The target is the biofilm development protein YmgB/AriR from Serratia, or possibly one domain of it. Its site is a mostly helical surface that mixes charged and nonpolar side chains, and the binder is an antibody Fv.

Target sequence: MVDYSLYGMPQDNAQIYRDKLMVIFGESVLHLISSQRTVNKDNIMKYLVREIERQPEDIQKYYRVALETVGVHAR

Starting design: VH: QITLKESGPTLVKPTQTLTLTCTVSGFSLTDRSVNWIRQPPGKALEWLGVIYLYDIKDYNAAFMSRLTITKDNSKNQVVLTMNNMDPVDTATYYCARILDYAYGSAFEYWGQGTLVTVSS VL: DIQMTQSPSSLSASVGDRVTITCKASQDIENWLAWYQQKPGKAPKLLIYDATNRHTGVPDRFSGSGYGTDFTFTISSLQPEDIATYFCQQSDSGTVTFGQGTKLEIK

This is the structural model for those sequences.
Amino acid sequence: MVDYSLYGMPQDNAQIYRDKLMVIFGESVLHLISSQRTVNKDNIMKYLVREIERQPEDIQKYYRVALETVGVHAR
Amino acid sequence: QITLKESGPTLVKPTQTLTLTCTVSGFSLTDRSVNWIRQPPGKALEWLGVIYLYDIKDYNAAFMSRLTITKDNSKNQVVLTMNNMDPVDTATYYCARILDYAYGSAFEYWGQGTLVTVSS
Amino acid sequence: DIQMTQSPSSLSASVGDRVTITCKASQDIENWLAWYQQKPGKAPKLLIYDATNRHTGVPDRFSGSGYGTDFTFTISSLQPEDIATYFCQQSDSGTVTFGQGTKLEIK
């Protein structure tokens, strides 16, 4: 279970955050495939940082959680 | 008000290293990326690279062997370092930031640019 | 890399004319395309983003259209102050590529 409090989010909203993260990671993989880029940690992180600065502030927080999840936990 | 300003030497000798500083105001480098773009006299713009949040970087493949972009978030500075300068690298160098909330990168905020001449 | 092929490379037109410039991408970039105006000695000015969206303060005579690989930039009625170089820019691949530009002159 990801501890969302480490990213400044309430723990009692865990299912909402999990659902958002699933969509965001799905989007990242689909984008990389459509752009003919390798699906790997580095390219997912580059996609996520580009999305952070392009999204409205209330959406950015989910992309930041996704970015830290990949950066900390993925190999 | 968002601003970017390039500073550094305007004359560099061949083989020397160019260092340019982009000083930003009106936004935080923890929240927004900064791009380096150059334009040789009379020619098209060339994107050099970008530094994102968390020091994640991406470079134009044509320049990546001799290009480094770094930043200091507390000083609001982004630094371009380009090794082994050649006369063909003579250009106006810009730092730029994207428009908020566009899906593609669209550069709304540009520095005034600094002409760097590479010659003996 | 995604190549942007812009045409024409130069164009002469009269005040009041409709001007059309095209960009073609070497692969599908959806709508992730911008158009810029650049006057001599100045930094580029953003006119159109996401292929069709006019940036704040840009006159209504400037418009963009297209999706995928074929994009069009139009000035509906050319004004004397529109003398400049115009170019497109893509960002879909995570890198940035600029078109070579179209130099627009008044007859």

Binder residues carry H: for the heavy chain or L: for the light, and target residues have no prefix. Numbering is sequential along each chain. All structures and binding effects are computed estimates, untested by experiment.

Does H:R32→I + H:S105→A reduce predicted binding to the target?

Result: Yes, sharply. In the starting design, H:R32 in CDR-H1 only grazes E53, and H:S105 in CDR-H3 has no stable contact. The variant cannot be placed reliably, and such sparse contacts do not explain the loss. The start remains the incumbent, the best design so far, on which each variant is built.

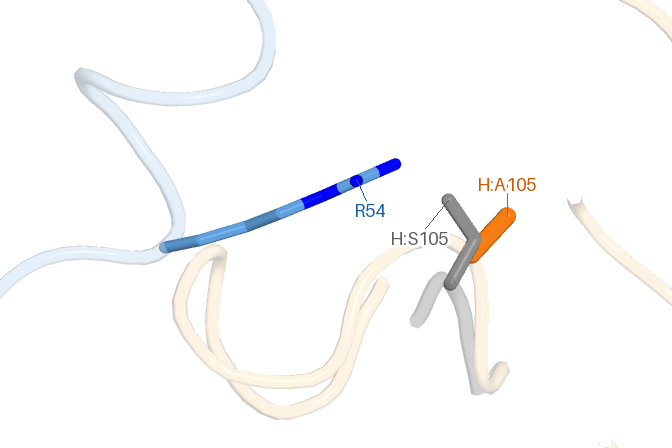
H:S105→A near target R54, overlaid on the earlier pose, with the old side chain gray, the new one orange and target residues blue. In every panel, a dashed line is a polar contact in that particular model; a bond that most other predictions lack is treated as absent in the text.

Does H:S33→R + H:Y52→N leave the target bound more firmly in the model than the incumbent does?

Result: No, the predicted hold is far weaker. H:S33 in CDR-H1 hydrogen-bonds to E53 through both backbone and side chain, while H:Y52 in CDR-H2 lies against V49 and R50. Arginine may crowd the first position, and asparagine gives up the aromatic surface at the second. No trustworthy pose emerges, and the two effects cannot be separated.

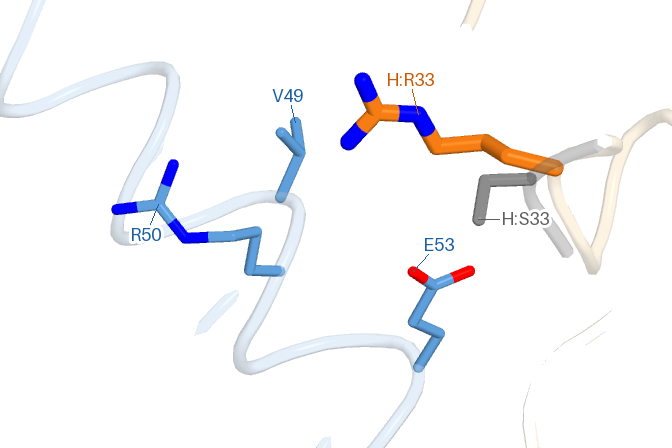
H:S33→R overlaid on the earlier pose, with target V49, R50 and E53.

What happens to modeled binding if we go with H:L53→R + L:S93→G?

Result: It is predicted to get much weaker. H:L53 in CDR-H2 rests on I52, and L:S93 in CDR-L3 makes a backbone hydrogen bond to R37. A charge beside nonpolar I52 or a looser light-chain loop could be costly, but the variant's placement is too uncertain to tell.

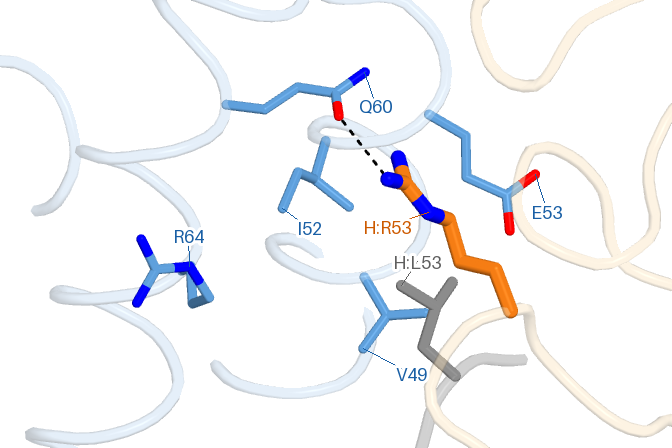
H:L53→R with target V49, I52, E53 and R64.

Does L:S93→W reduce predicted binding?

Result: No, it increases it in the model. Where serine offers a backbone hydrogen bond to R37, tryptophan spreads against H31, R37 and Y47, probably burying more surface. H:L53 also picks up V49 and E53, and H:I56 reaches L67, although H:Y103 loses its backbone bond to R54. This variant becomes the incumbent.

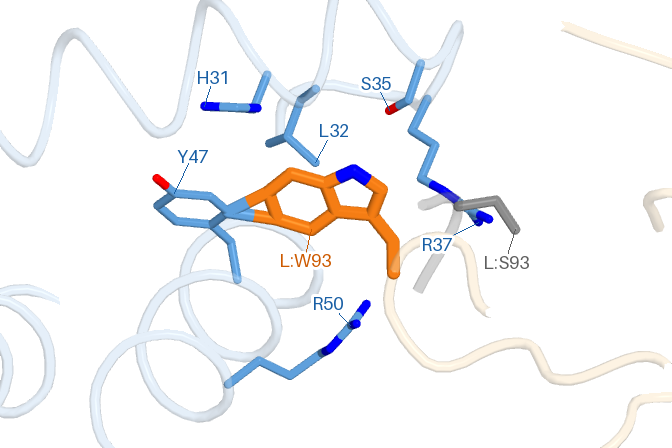
L:S93→W with target H31, R37 and Y47.

Should we expect a firmer hold on the target with H:R32→K + H:K57→Q?

Result: No, it is predicted to be about as firm, so the incumbent stays. Lysine keeps the charge of H:R32 and hydrogen-bonds to the E53 backbone, while position H:57 in CDR-H2 only brushes K46 either way. Elsewhere, H:L53 trades E53 for I52, H:Y54 loses a bond to E68 and H:Y101 leaves Q55, so gains and losses may cancel.

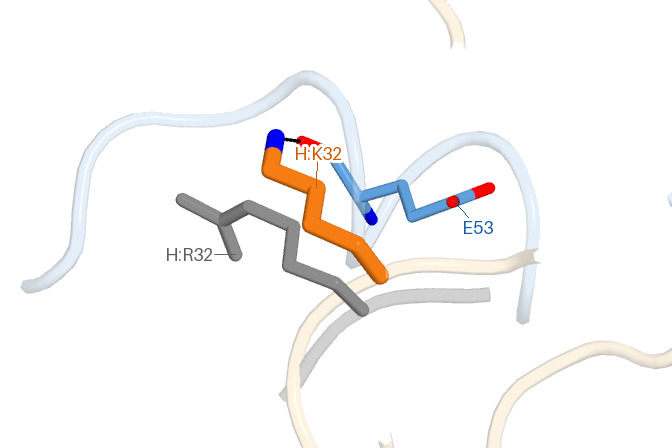
H:R32→K beside target E53.

What happens to computed binding with H:L53→P?

Result: Predicted binding gets weaker. Leucine touches V49 and E53, whereas proline keeps only V49. H:Y54 loses its hydrogen bond to R64 and H:I56 leaves L67, though L:W32 gains contact with R50. Proline's constrained backbone plausibly distorts CDR-H2.

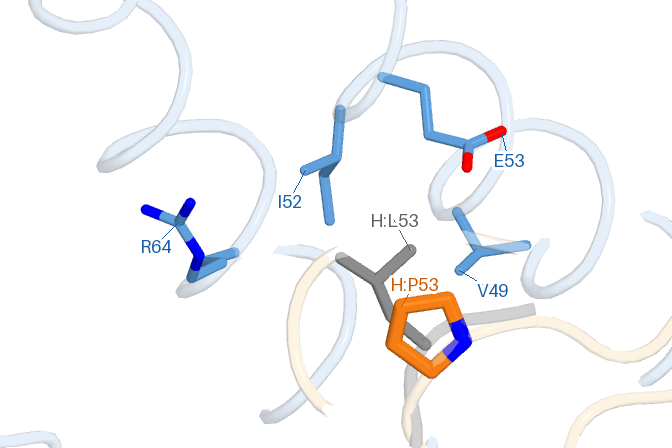
H:L53→P with target V49, I52, E53 and R64.

Does H:D100→P + H:Y101→H reduce modeled binding?

Result: No, predicted binding increases, and both substitutions are carried forward. In CDR-H3, an aspartate without a steady partner gives way to a proline that skims R50, E53 and R54. Histidine only grazes R54, where tyrosine lies against both R54 and Q55, and H:I98 gains contact with R50. The direct contacts explain little, so the pair may work by favoring a suitable loop shape.

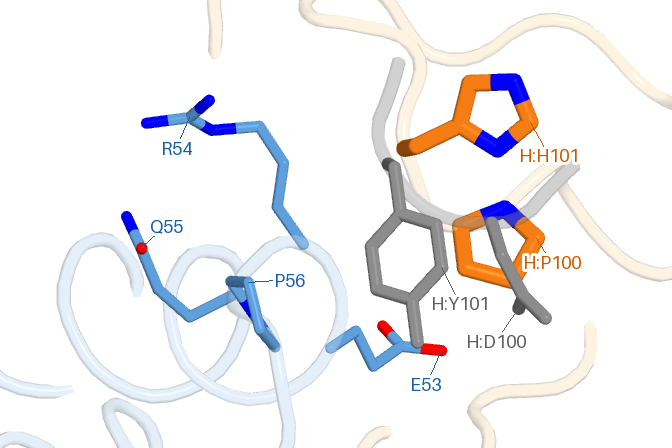
H:D100→P + H:Y101→H with target E53, R54, Q55 and P56.

Is the target expected to be bound more firmly with L:D92→F + L:W93→S?

Result: Yes, more firmly by prediction, making this the incumbent. Returning to serine gives up tryptophan's broad contact with H31, L32, R37, N43, K46 and Y47, but keeps a backbone bond to R37. Next door, aspartate's backbone bond to R37 gives way to phenylalanine's to H31, and the ring settles against H31, S34 and S35. H:D58 gains a salt bridge to R37, and L:Q27 a hydrogen bond to Q36. The pair shifts an aromatic ring one place along CDR-L3, where it seems to fit better.

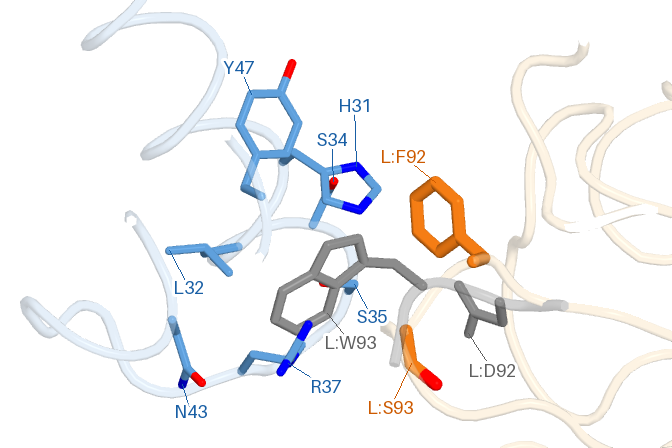
L:D92→F + L:W93→S with target H31, S34, S35, R37 and Y47.

What happens to predicted binding if we go with H:Y54→D + H:G104→Q?

Result: It weakens in the model. H:Y54 in CDR-H2 hydrogen-bonds to R64 and leans on L67, while aspartate meets only V49. Position H:104 in CDR-H3 keeps its backbone bond to R50. H:L53 gains packing, but the H:D58 bridge to R37 and the L:Q27 bond to Q36 disappear. Either a charge on a nonpolar patch or added bulk at the glycine could be responsible.

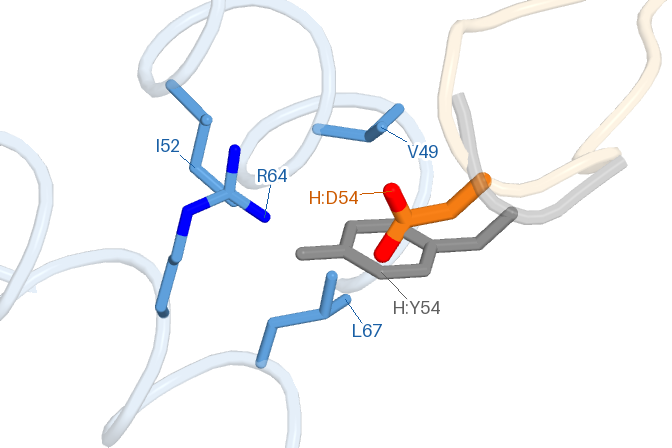
H:Y54→D with target V49, I52, R64 and L67.

Does H:Y54→F + H:L99→I reduce computed binding?

Result: No, predicted binding holds, and the incumbent stays. Phenylalanine gives up the R64 bond but covers V49 and L67, suggesting that the ring matters more than the hydroxyl. Position H:99 in CDR-H3 hardly reaches R50 with either side chain, and H:R32 slips off E53.

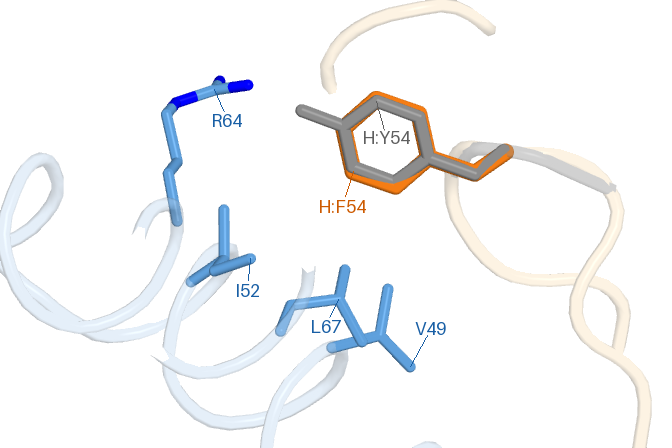
H:Y54→F with target V49, I52, R64 and L67.

Does H:K57→Y + L:Q27→Y give a firmer modeled grip than the incumbent's?

Result: No, the predicted grip is much the same. Tyrosine at H:57 stays at the fringe of K46, like lysine. In CDR-L1, tyrosine replaces glutamine's hydrogen bond to Q36 with packing there and a bond to the S34 backbone, apparently an even exchange. Neither substitution is kept.

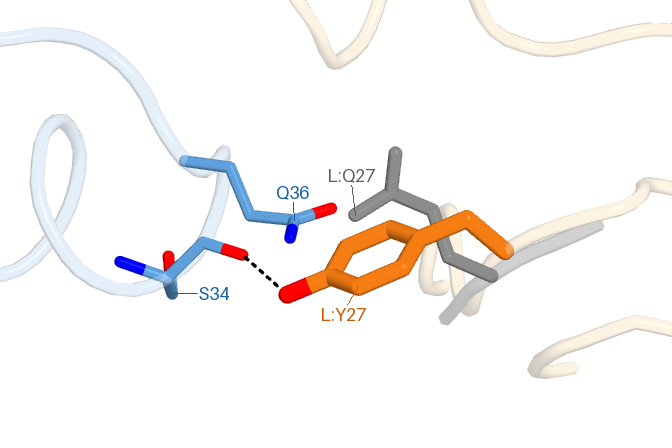
L:Q27→Y with target S34 and Q36.

What does H:S33→N do to predicted binding?

Result: It gets much weaker in the model. Asparagine preserves serine's hydrogen bonding to E53 and also presses against it. Yet H:I56 leaves K46, H:D58 loses R37, and L:Q27 loses Q36. The larger side chain may push the antibody out of register, so keeping a local bond need not mean keeping the interface.

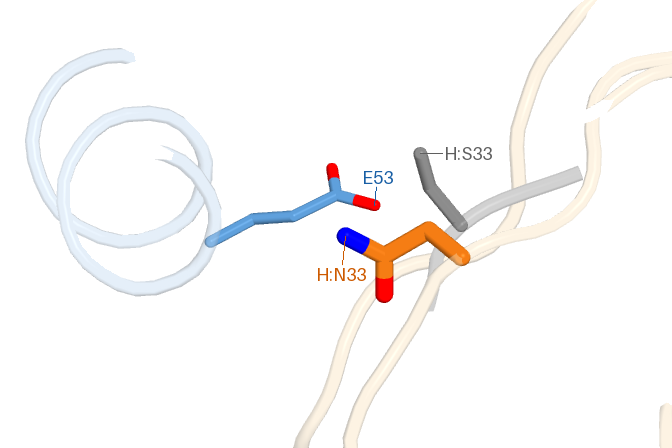
H:S33→N beside target E53.

Does H:R32→E + H:D58→Y reduce modeled binding?

Result: Yes, the predicted drop is large, and no dependable pose emerges. H:R32 lies against E53, and H:D58 in CDR-H2 forms salt bridges with R37 and K46. Glutamate would bring like charges together, and tyrosine cannot make those bridges, so either could contribute.

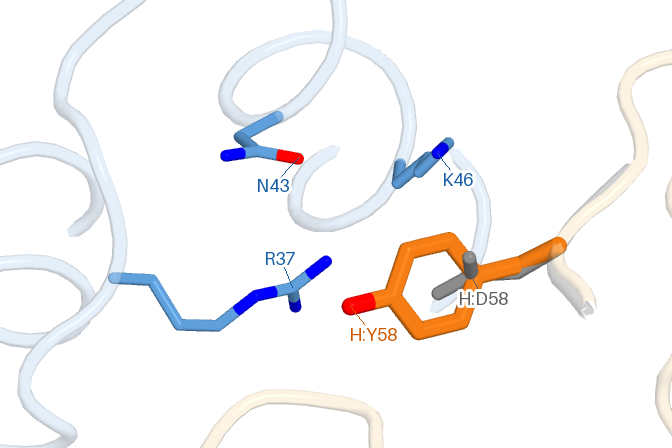
H:D58→Y overlaid on the earlier pose, with target R37, N43 and K46.

Would you expect H:Y54→F + L:S93→G to hold the target more firmly?

Result: No, about as firmly by prediction, leaving the incumbent in place. Phenylalanine again drops the R64 bond and covers V49 and L67. Glycine retains serine's backbone bond to R37, which needs no side chain. That tolerance casts suspicion on arginine in the earlier H:L53→R + L:S93→G, although the surrounding design differs.

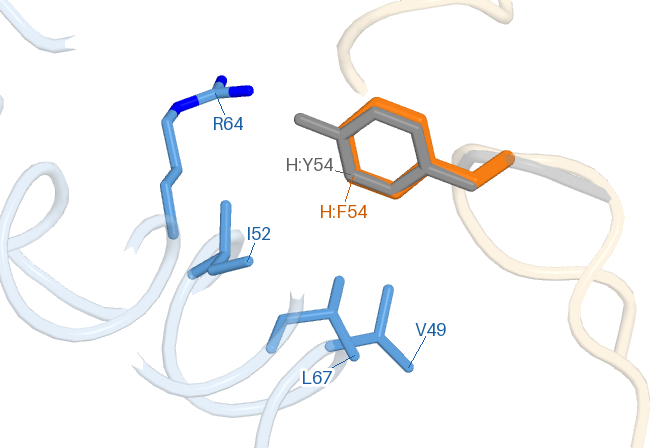
H:Y54→F among target V49, I52, R64 and L67.

What happens to computed binding if we go with H:L53→A?

Result: Very little; the prediction is roughly unchanged, and leucine stays. In this incumbent, leucine only skims V49 and I52, and alanine still grazes V49. Bulk seems dispensable here, which supports a backbone explanation for the loss with proline.

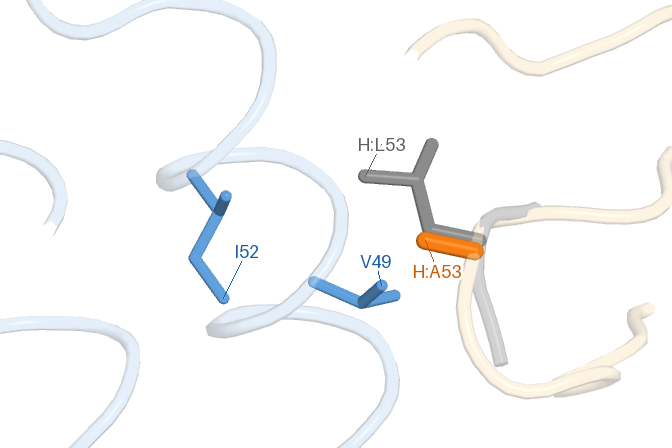
H:L53→A with target V49 and I52.

Does H:R32→H + H:Y103→F reduce predicted binding?

Result: No, it holds in the model, and the incumbent stands. Histidine touches E53 more lightly than arginine does. In CDR-H3, phenylalanine lies against R54 as tyrosine does, so this hydroxyl also appears to add little.

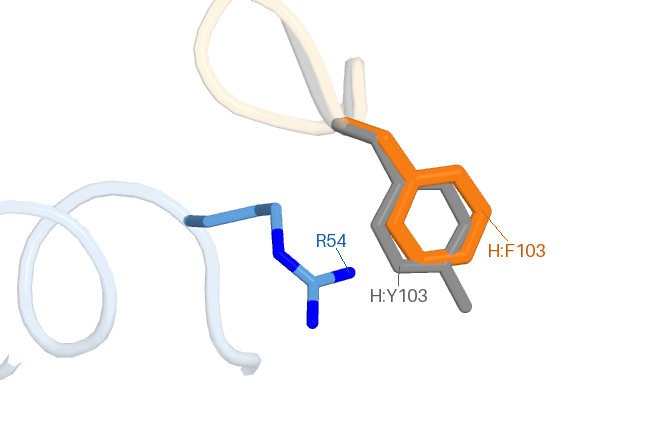
H:Y103→F beside target R54.

Does H:L53→K + L:S93→R leave the target bound more firmly in the model?

Result: No, far less firmly by prediction. Lysine grazes V49 but no longer I52. Arginine exchanges serine's backbone bond to R37 for packing against H31 and S35 and hydrogen bonds to S34 and S35. Meanwhile, H:Y54 loses R64, and H:P100 and H:A102 lose their backbone bonds to R50. Added positive charge may suit this arginine-rich site poorly, though neither substitution is tested alone.

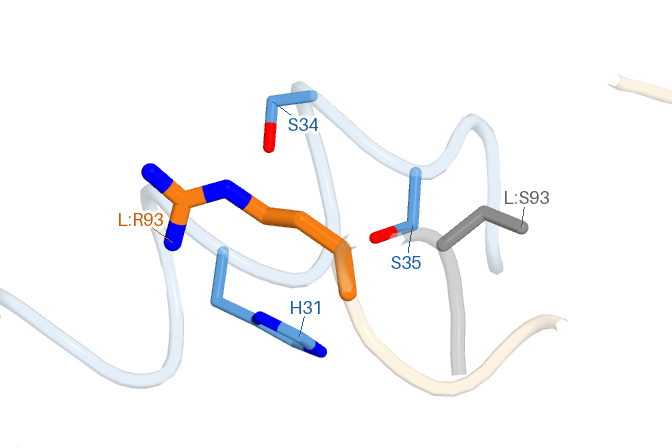
L:S93→R with target H31, S34 and S35, the earlier binder overlaid on the new pose.

The best design overall carries H:D100→P + H:Y101→H + L:D92→F, with L:S93 back as it began. It is predicted to bind far better than the start, and its interface is modeled with confidence.

Final design: VH: QITLKESGPTLVKPTQTLTLTCTVSGFSLTDRSVNWIRQPPGKALEWLGVIYLYDIKDYNAAFMSRLTITKDNSKNQVVLTMNNMDPVDTATYYCARILPHAYGSAFEYWGQGTLVTVSS VL: DIQMTQSPSSLSASVGDRVTITCKASQDIENWLAWYQQKPGKAPKLLIYDATNRHTGVPDRFSGSGYGTDFTFTISSLQPEDIATYFCQQSFSGTVTFGQGTKLEIK

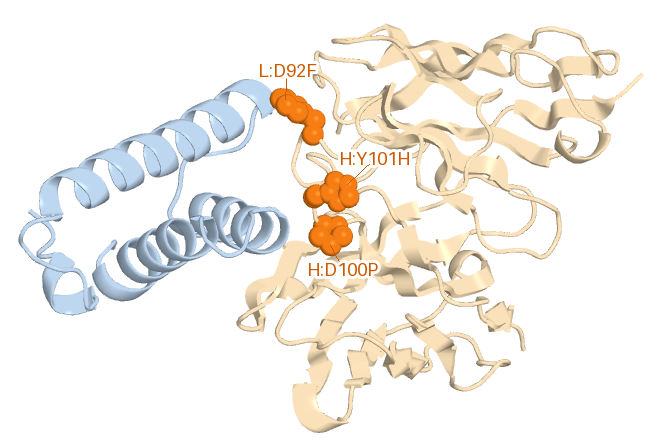
The whole final complex, with the target pale blue, the binder pale orange and side chains that differ from the start as orange spheres.

What, then, does this target want? The predictions favor a small serine at H:33 to hydrogen-bond with E53, and an acidic H:D58 to pair with R37 and K46. The patch around V49 and L67 is covered by H:Y52, H:I56 and a ring at H:54, either tyrosine or phenylalanine. CDR-H3 does best with H:P100 and H:H101 together, offering backbone bonds to R50, nonpolar H:I98 to R50 and E53, and an aromatic H:103 to R54. In the light chain, the favored arrangement sets L:W32 against H31 and L:F92 against H31, S34 and S35, with a small residue at L:93 bonding to R37 through the backbone.

The predictions argue against enlarging H:S33 or placing proline at H:53. With less certainty, because the evidence comes from paired substitutions, they also discourage positive charge at H:53 or L:93, isoleucine or glutamate at H:32, and giving up the acid at H:58 or the rings at H:52 and H:54.